Designing a nanobody against a pyridoxamine 5'-phosphate oxidase family protein

The target is a pyridoxamine 5'-phosphate oxidase family protein from Actinomycetota, possibly a single domain of it.

Target sequence: MATDRNGLTVLTVDECLRLLTSHVPRVGRIAFVPDGRPVILPVNYLFHEGSVVFRSDPGSKMAAASACEHVAFEVDAIDPTWEEGWSVLVQGRGEQVTDPEELEHLEALPLRPWAPGAKAAYVRISSTQISGRRIE

Starting nanobody (VHH): EVQLQASGGGLVQAGGSLRLSCAASRSLSDLLYAGWYRQAPGKQRELVASITNDGTTNYPDSVKGRFAISRDNAENTVYLQMNSLKPEDTAVYYCNTLFSLSRSFWGQGTQVTVSS

Backbone model:
Amino acid sequence: MATDRNGLTVLTVDECLRLLTSHVPRVGRIAFVPDGRPVILPVNYLFHEGSVVFRSDPGSKMAAASACEHVAFEVDAIDPTWEEGWSVLVQGRGEQVTDPEELEHLEALPLRPWAPGAKAAYVRISSTQISGRRIE
Amino acid sequence: EVQLQASGGGLVQAGGSLRLSCAASRSLSDLLYAGWYRQAPGKQRELVASITNDGTTNYPDSVKGRFAISRDNAENTVYLQMNSLKPEDTAVYYCNTLFSLSRSFWGQGTQVTVSS
């Protein structure tokens, strides 16, 4: 097992992909910098075909991630008793899903919006780097 | 869009070897992940080998020491060398890739049949 310079076990990309796909509850956080101020928001997500996908209301702060060149997504599971667990980070680019056939497929998936809203936009983060750590 | 061409399957006797190839329609320079999966009839698709952009490989215990994944950037191809094949390795084998800023893509399956 490889470790980083802080001594944490480095997860392989394969392990990160498995966690992104199988972990429940599927709640993570997105981070981005619209207009020079960092924003972190919780999202219900799915990891679909190599991308993190979530829903938002058009025009919301969360939807602004779809215009950001640099977006991060993080999900973790931590046992506070022994500080054991894992975290996964996806770095990439945000974009709104606009293709009608792709939207039809996504609408069939069990992906709920974080907050209730009328017509939800689908946003994905296309990955440039996927990394993770184990805390033991 | 990335197209993946998987080939190299076939019929082989137990104890034999095969090499599968997954040729990509684009340079592997942006490859974040490649994996080989297999699916036998009535079973779920399972990972049998993976390689990441830093060259790290991973294998489940069922094939560790017998299978080796590699990449050839000059040929834009990911390989799976399968040695000491057993009848239980019989399955359709699929390659899967994830390139930077792209969706993941799957190749067409290639049948591997291992006779006793």

The target's site combines helical residues V13, D14, L17 and R18, strand residues R93 and S126 to I130, and loop residues T12, E49 and G50. Numbering is sequential along each chain, without an antibody scheme. Nothing here is measured: structures and binding effects are all computational predictions. Each variant alters the nanobody and is compared with the current lead, initially the starting design.

1. Q: What does L98->P do in CDR3? A: It is predicted to diminish binding sharply. The binder's L98 rests against target G50, whereas the variant has no reliable placement. Proline restricts the backbone and lacks an amide hydrogen, so it may distort the start of CDR3.

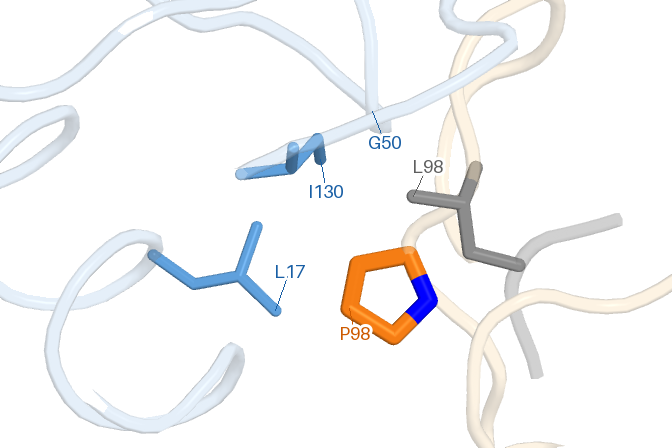
L98->P laid onto the earlier pose near target L17, G50 and I130, with the old side chain gray, the new one orange and target residues blue. Throughout, dashed lines are the polar contacts of just the one model drawn; the description keeps to bonds found in a majority of the models.

2. Q: How does S100->P+S104->A, both in CDR3, fare? A: A large loss of binding is predicted. In the lead, S100 grazes target S127 and T128, while S104 hydrogen-bonds with target E49, including backbone to backbone. The variant's position is uncertain. A stiffened loop or a lost hydroxyl could be responsible.

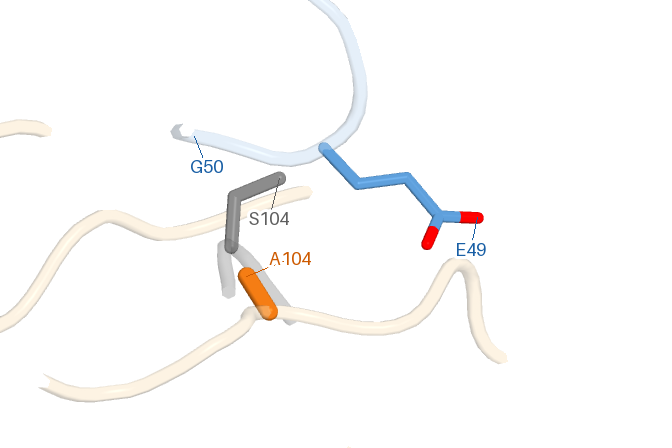
S104->A with target E49 and G50.

3. Q: What about S100->D alone? A: This is predicted to diminish binding greatly. The binder's serine only skims target S127 and T128, yet aspartate leaves no trustworthy pose. Perhaps the loop depends on this serine, or a charge is poorly accommodated beside that uncharged stretch of strand.

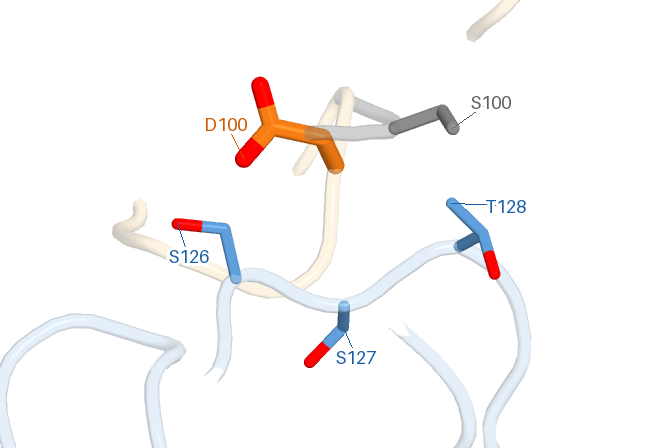
S100->D laid onto the earlier pose near target S126, S127 and T128.

4. Q: What follows from L32->F+F99->I, in CDR1 and CDR3? A: Predicted binding drops steeply. The binder's L32 lies against target S127 and T128, and its F99 brushes the same serine. No dependable complex emerges. Both positions stay hydrophobic, which suggests that shape matters, though either replacement could be the cause.

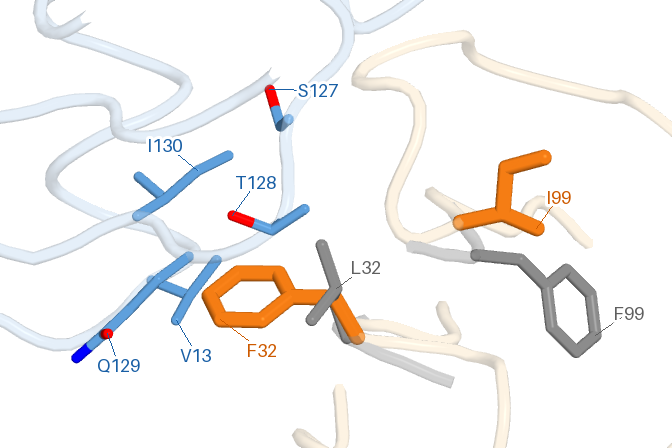
L32->F+F99->I laid onto the earlier pose near target V13 and S127 to I130.

5. Q: How does CDR3 respond to L101->W+S102->N? A: The pair is predicted to diminish binding severely. The lead's L101 sits against target R93 and T128 and pairs its backbone with target S127; its S102 hardly reaches target S51 and S126. The variant cannot be placed with confidence. Tryptophan may crowd the strand, but its effect is not isolated.

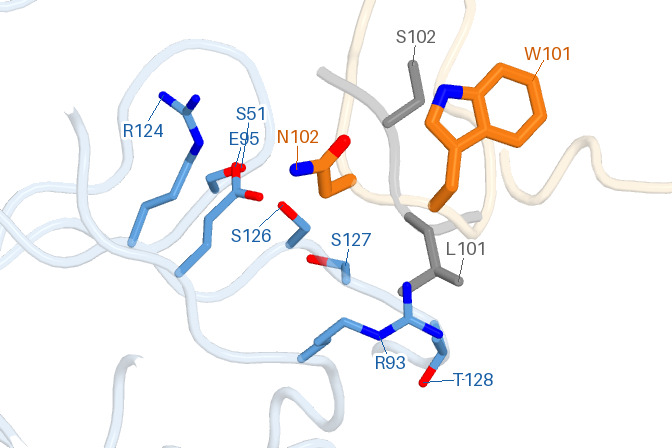
L101->W+S102->N laid onto the earlier pose near target S51, R93, E95, R124 and S126 to T128.

6. Q: What happens with Y33->T+S50->Y, in CDR1 and CDR2? A: Binding is predicted to be much weaker. The binder's Y33 covers target V13, D14 and L17, while its S50 just grazes that aspartate. The new arrangement is unresolved. Threonine probably covers less of the helix, and the added tyrosine may not fit.

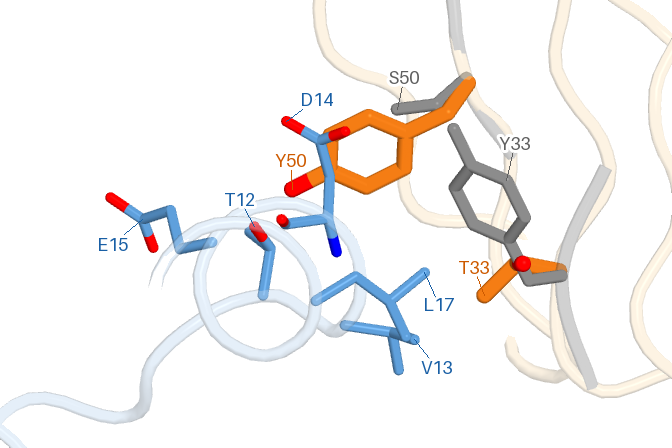
Y33->T+S50->Y laid onto the earlier pose near target T12 to E15 and L17.

7. Q: What does S50->R+S104->H do, in CDR2 and CDR3? A: It is predicted to diminish binding. The binder's serines lie by target D14 and E49, respectively. Arginine might in principle pair with the aspartate, but no reliable pose supports that. Either larger side chain could be an awkward fit.

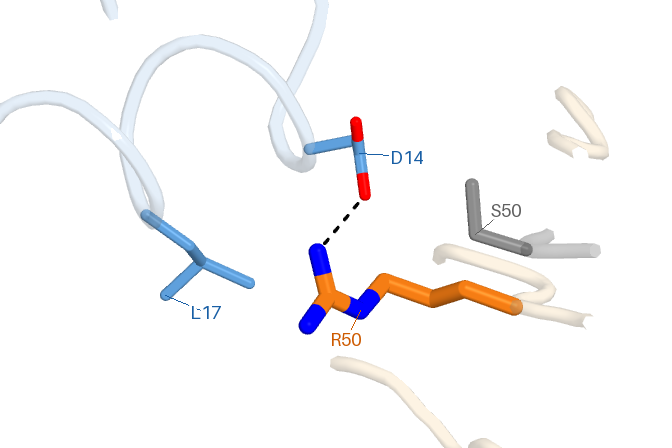
S50->R with target D14 and L17.

8. Q: How does L32->D+T52->Q fare, in CDR1 and CDR2? A: The prediction is a major loss of binding. In the lead, L32 meets target S127 and T128, and T52 meets target V13. The variant has no settled position. Charged or longer polar groups may suit these close contacts poorly.

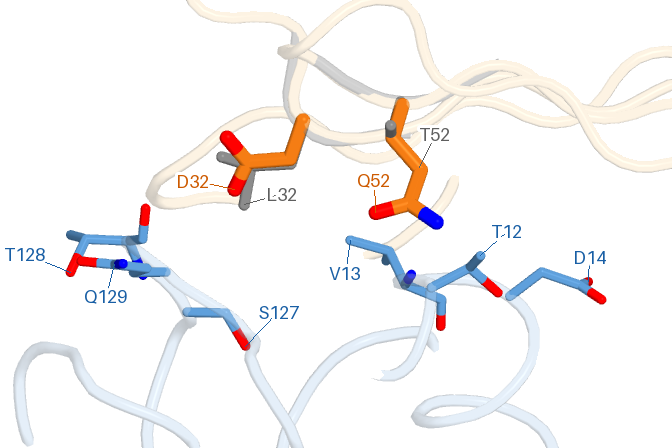
L32->D+T52->Q laid onto the earlier pose near target T12 to D14 and S127 to Q129.

9. Q: What comes of L32->Q+R103->H, in CDR1 and CDR3? A: Together they are predicted to diminish binding heavily. The binder's R103 forms salt bridges with target E49 and E102, which the shorter, mostly neutral histidine is unlikely to match. Glutamine also makes the contact with target S127 and T128 polar. With no credible pose, both explanations remain open.

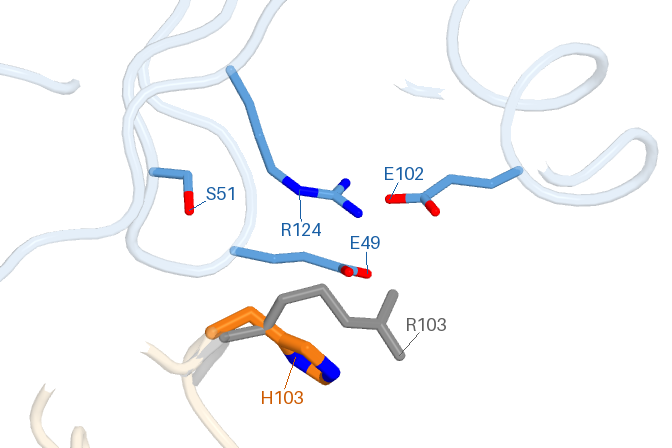
R103->H laid onto the earlier pose near target E49, S51, E102 and R124.

10. Q: What about L32->Q+S104->H, in the same loops? A: Predicted binding falls far below the lead's. The replaced residues contact the target's S127–T128 strand and E49 loop, and the variant's placement is uncertain. Both replacements appear in earlier losing pairs, but always with a partner, so neither can be singled out.

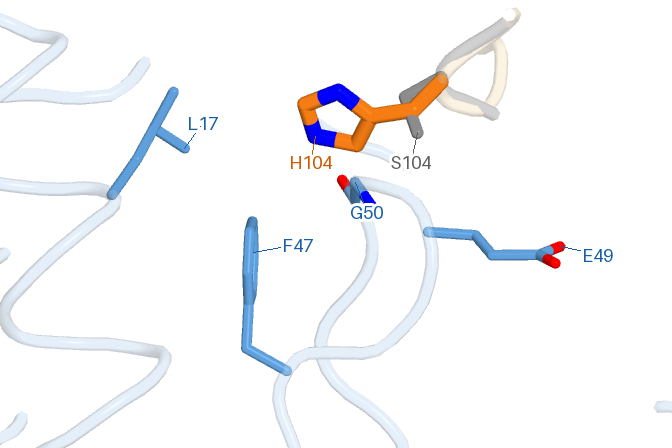
S104->H laid onto the earlier pose near target L17, F47, E49 and G50.

11. Q: What does L32->I+N58->S do, in CDR1 and CDR2? A: It is predicted to boost binding, and it becomes the current lead. Isoleucine keeps leucine's contact with target S127 and T128. Serine gives up asparagine's hydrogen bond to target D14, but the binder's framework L47 now rests against that aspartate. The helix may be seated more snugly, though the credit cannot be divided.

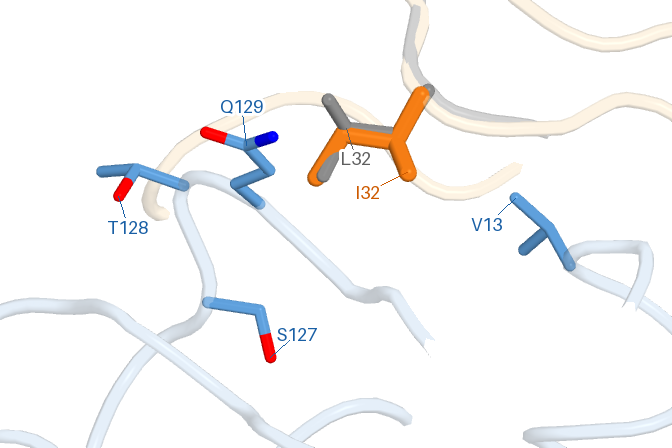
L32->I with target V13 and S127 to Q129.

12. Q: How does T52->S+R103->K fare, in CDR2 and CDR3? A: Predicted binding improves, and both replacements join the lead. Serine still lies against target V13, despite having one methyl group less than threonine. Lysine stays positive but only grazes target E49 and E102, losing arginine's salt bridges. These contacts do not explain the gain.

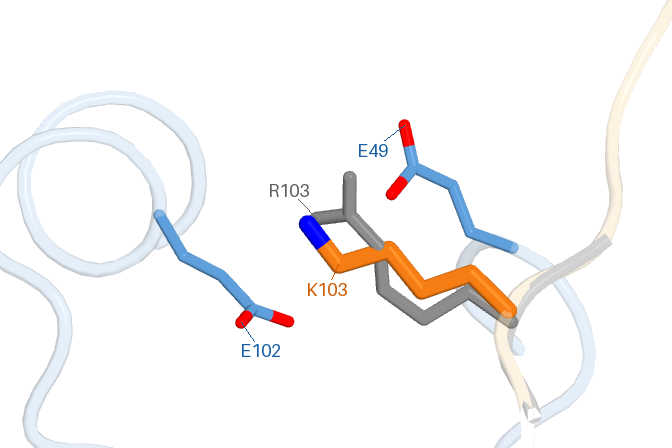
R103->K with target E49 and E102.

13. Q: What follows from F99->T+S104->R in CDR3? A: This is predicted to diminish binding drastically. The lead's F99 scarcely meets target S127, while its S104 pairs backbones with target E49. Although arginine complements glutamate in charge, no convincing complex forms. The lost aromatic ring may have supported the loop, or arginine may fit badly.

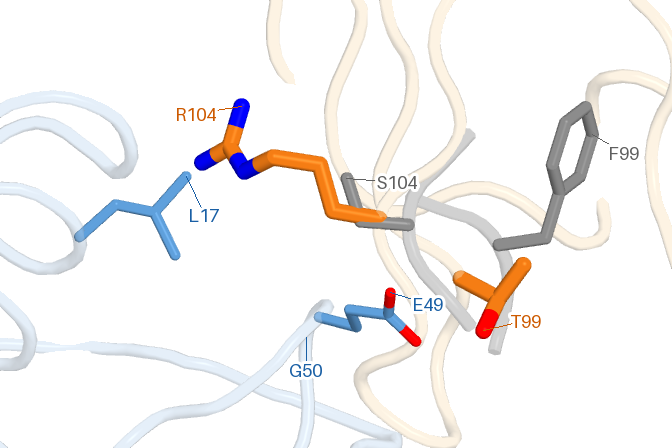
F99->T+S104->R laid onto the earlier pose near target L17, E49 and G50.

14. Q: What does K103->E do in CDR3? A: Much weaker binding is predicted. Where lysine sits loosely by target E49 and E102, glutamate brings a negative charge close to both and presses on the former. A hydrogen bond that the lead makes from its S50 to target D14 also disappears. Charge repulsion is the likely cause.

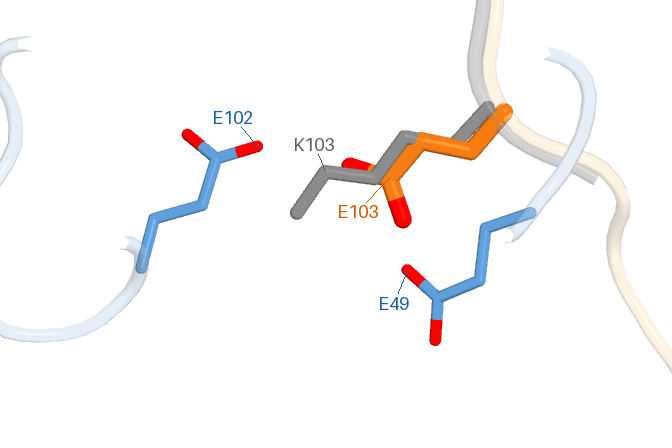
K103->E with target E49 and E102.

15. Q: How does L101->H fare in CDR3? A: It is predicted to diminish binding. Histidine keeps the backbone hydrogen bond to target S127 and the contacts with target R93 and T128, but loses the one leucine now makes with target S126. A salt bridge gained between binder K103 and target E49 does not compensate. Leucine's nonpolar branches probably fit the strand surface better than a ring.

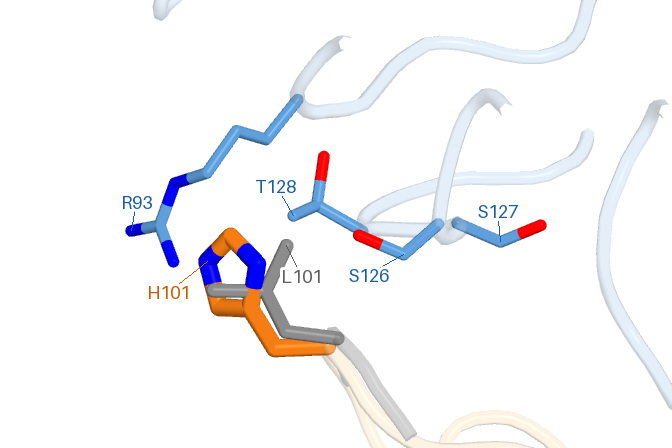
L101->H with target R93 and S126 to T128.

16. Q: What happens with L98->M in CDR3? A: Predicted binding suffers a large drop. Leucine contacts target G50, while methionine also reaches target L17, F47 and I130. That wider hydrophobic contact does not explain the loss, though the longer chain might crowd the interface. Touching more of the target is no guarantee of improvement.

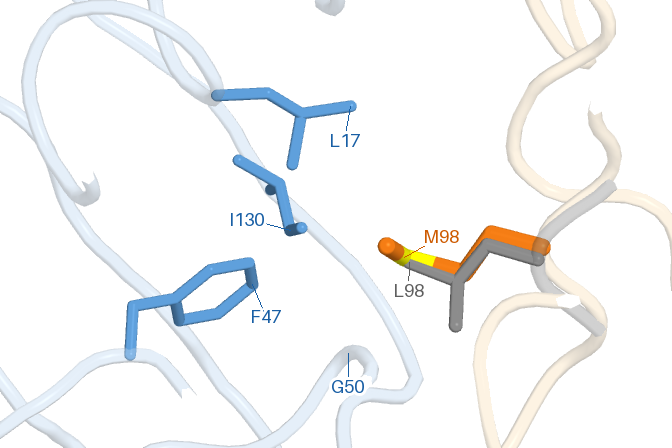
L98->M with target L17, F47, G50 and I130.

17. Q: What does S104->M do in CDR3? A: It is predicted to boost binding, and it is carried forward. Like serine, methionine lies against target E49 and keeps the backbone hydrogen bond to it. The binder's K103 now settles against that glutamate too. A flexible, nonpolar side chain may fit this loop more closely, and the hydroxyl appears dispensable.

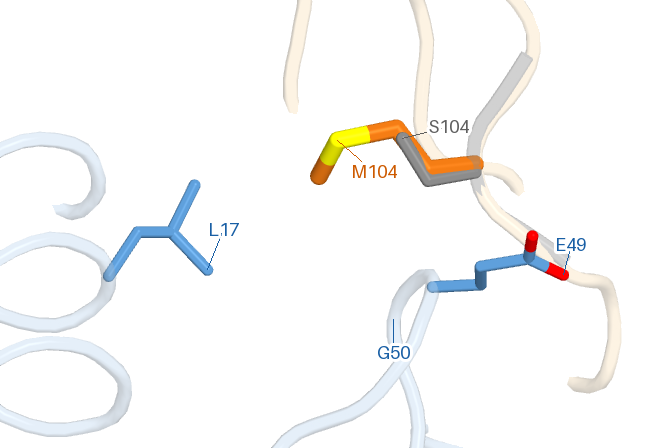
S104->M with target L17, E49 and G50.

The best design is variant 17, which carries L32->I+T52->S+N58->S+R103->K+S104->M. Its modelled interface is confident, and it is predicted to bind far better than the starting nanobody.

Final sequence: EVQLQASGGGLVQAGGSLRLSCAASRSLSDLIYAGWYRQAPGKQRELVASISNDGTTSYPDSVKGRFAISRDNAENTVYLQMNSLKPEDTAVYYCNTLFSLSKMFWGQGTQVTVSS

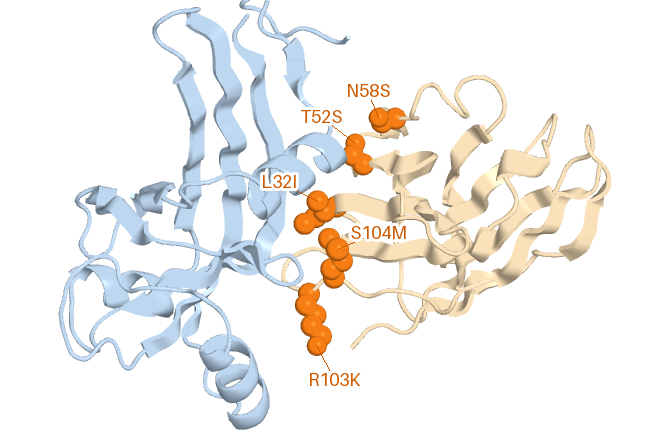
The whole final complex, with the target pale blue, the binder pale orange and side chains that differ from the start as orange spheres.

What does this target want from a binder? At the target's helix, the predictions favor a broad aromatic residue with small polar neighbors. The binder's Y33 covers target V13, D14 and L17. Its S50 hydrogen-bonds to the aspartate, which its L47 also contacts, while its S52 and S58 meet target V13 and T12, respectively.

Along the target's strands, they favor branched aliphatic side chains: binder I32 against target S127 and T128, and binder L101 against target R93, S126 and T128, with a backbone hydrogen bond to target S127. At the target's loop, they favor binder L98 against G50, a positive residue at binder position 103 by E49, and binder M104 pairing backbones with that glutamate. The binder's K103 forms a salt bridge there in the final model.

The clearest things to avoid, each predicted to diminish binding on its own, are proline or methionine at binder position 98, aspartate at 100, histidine at 101 and glutamate at 103. The evidence against aromatic or polar residues at binder position 32, bulky ones at 50, and replacing the binder's Y33 or F99 is less direct, because it comes only from paired replacements.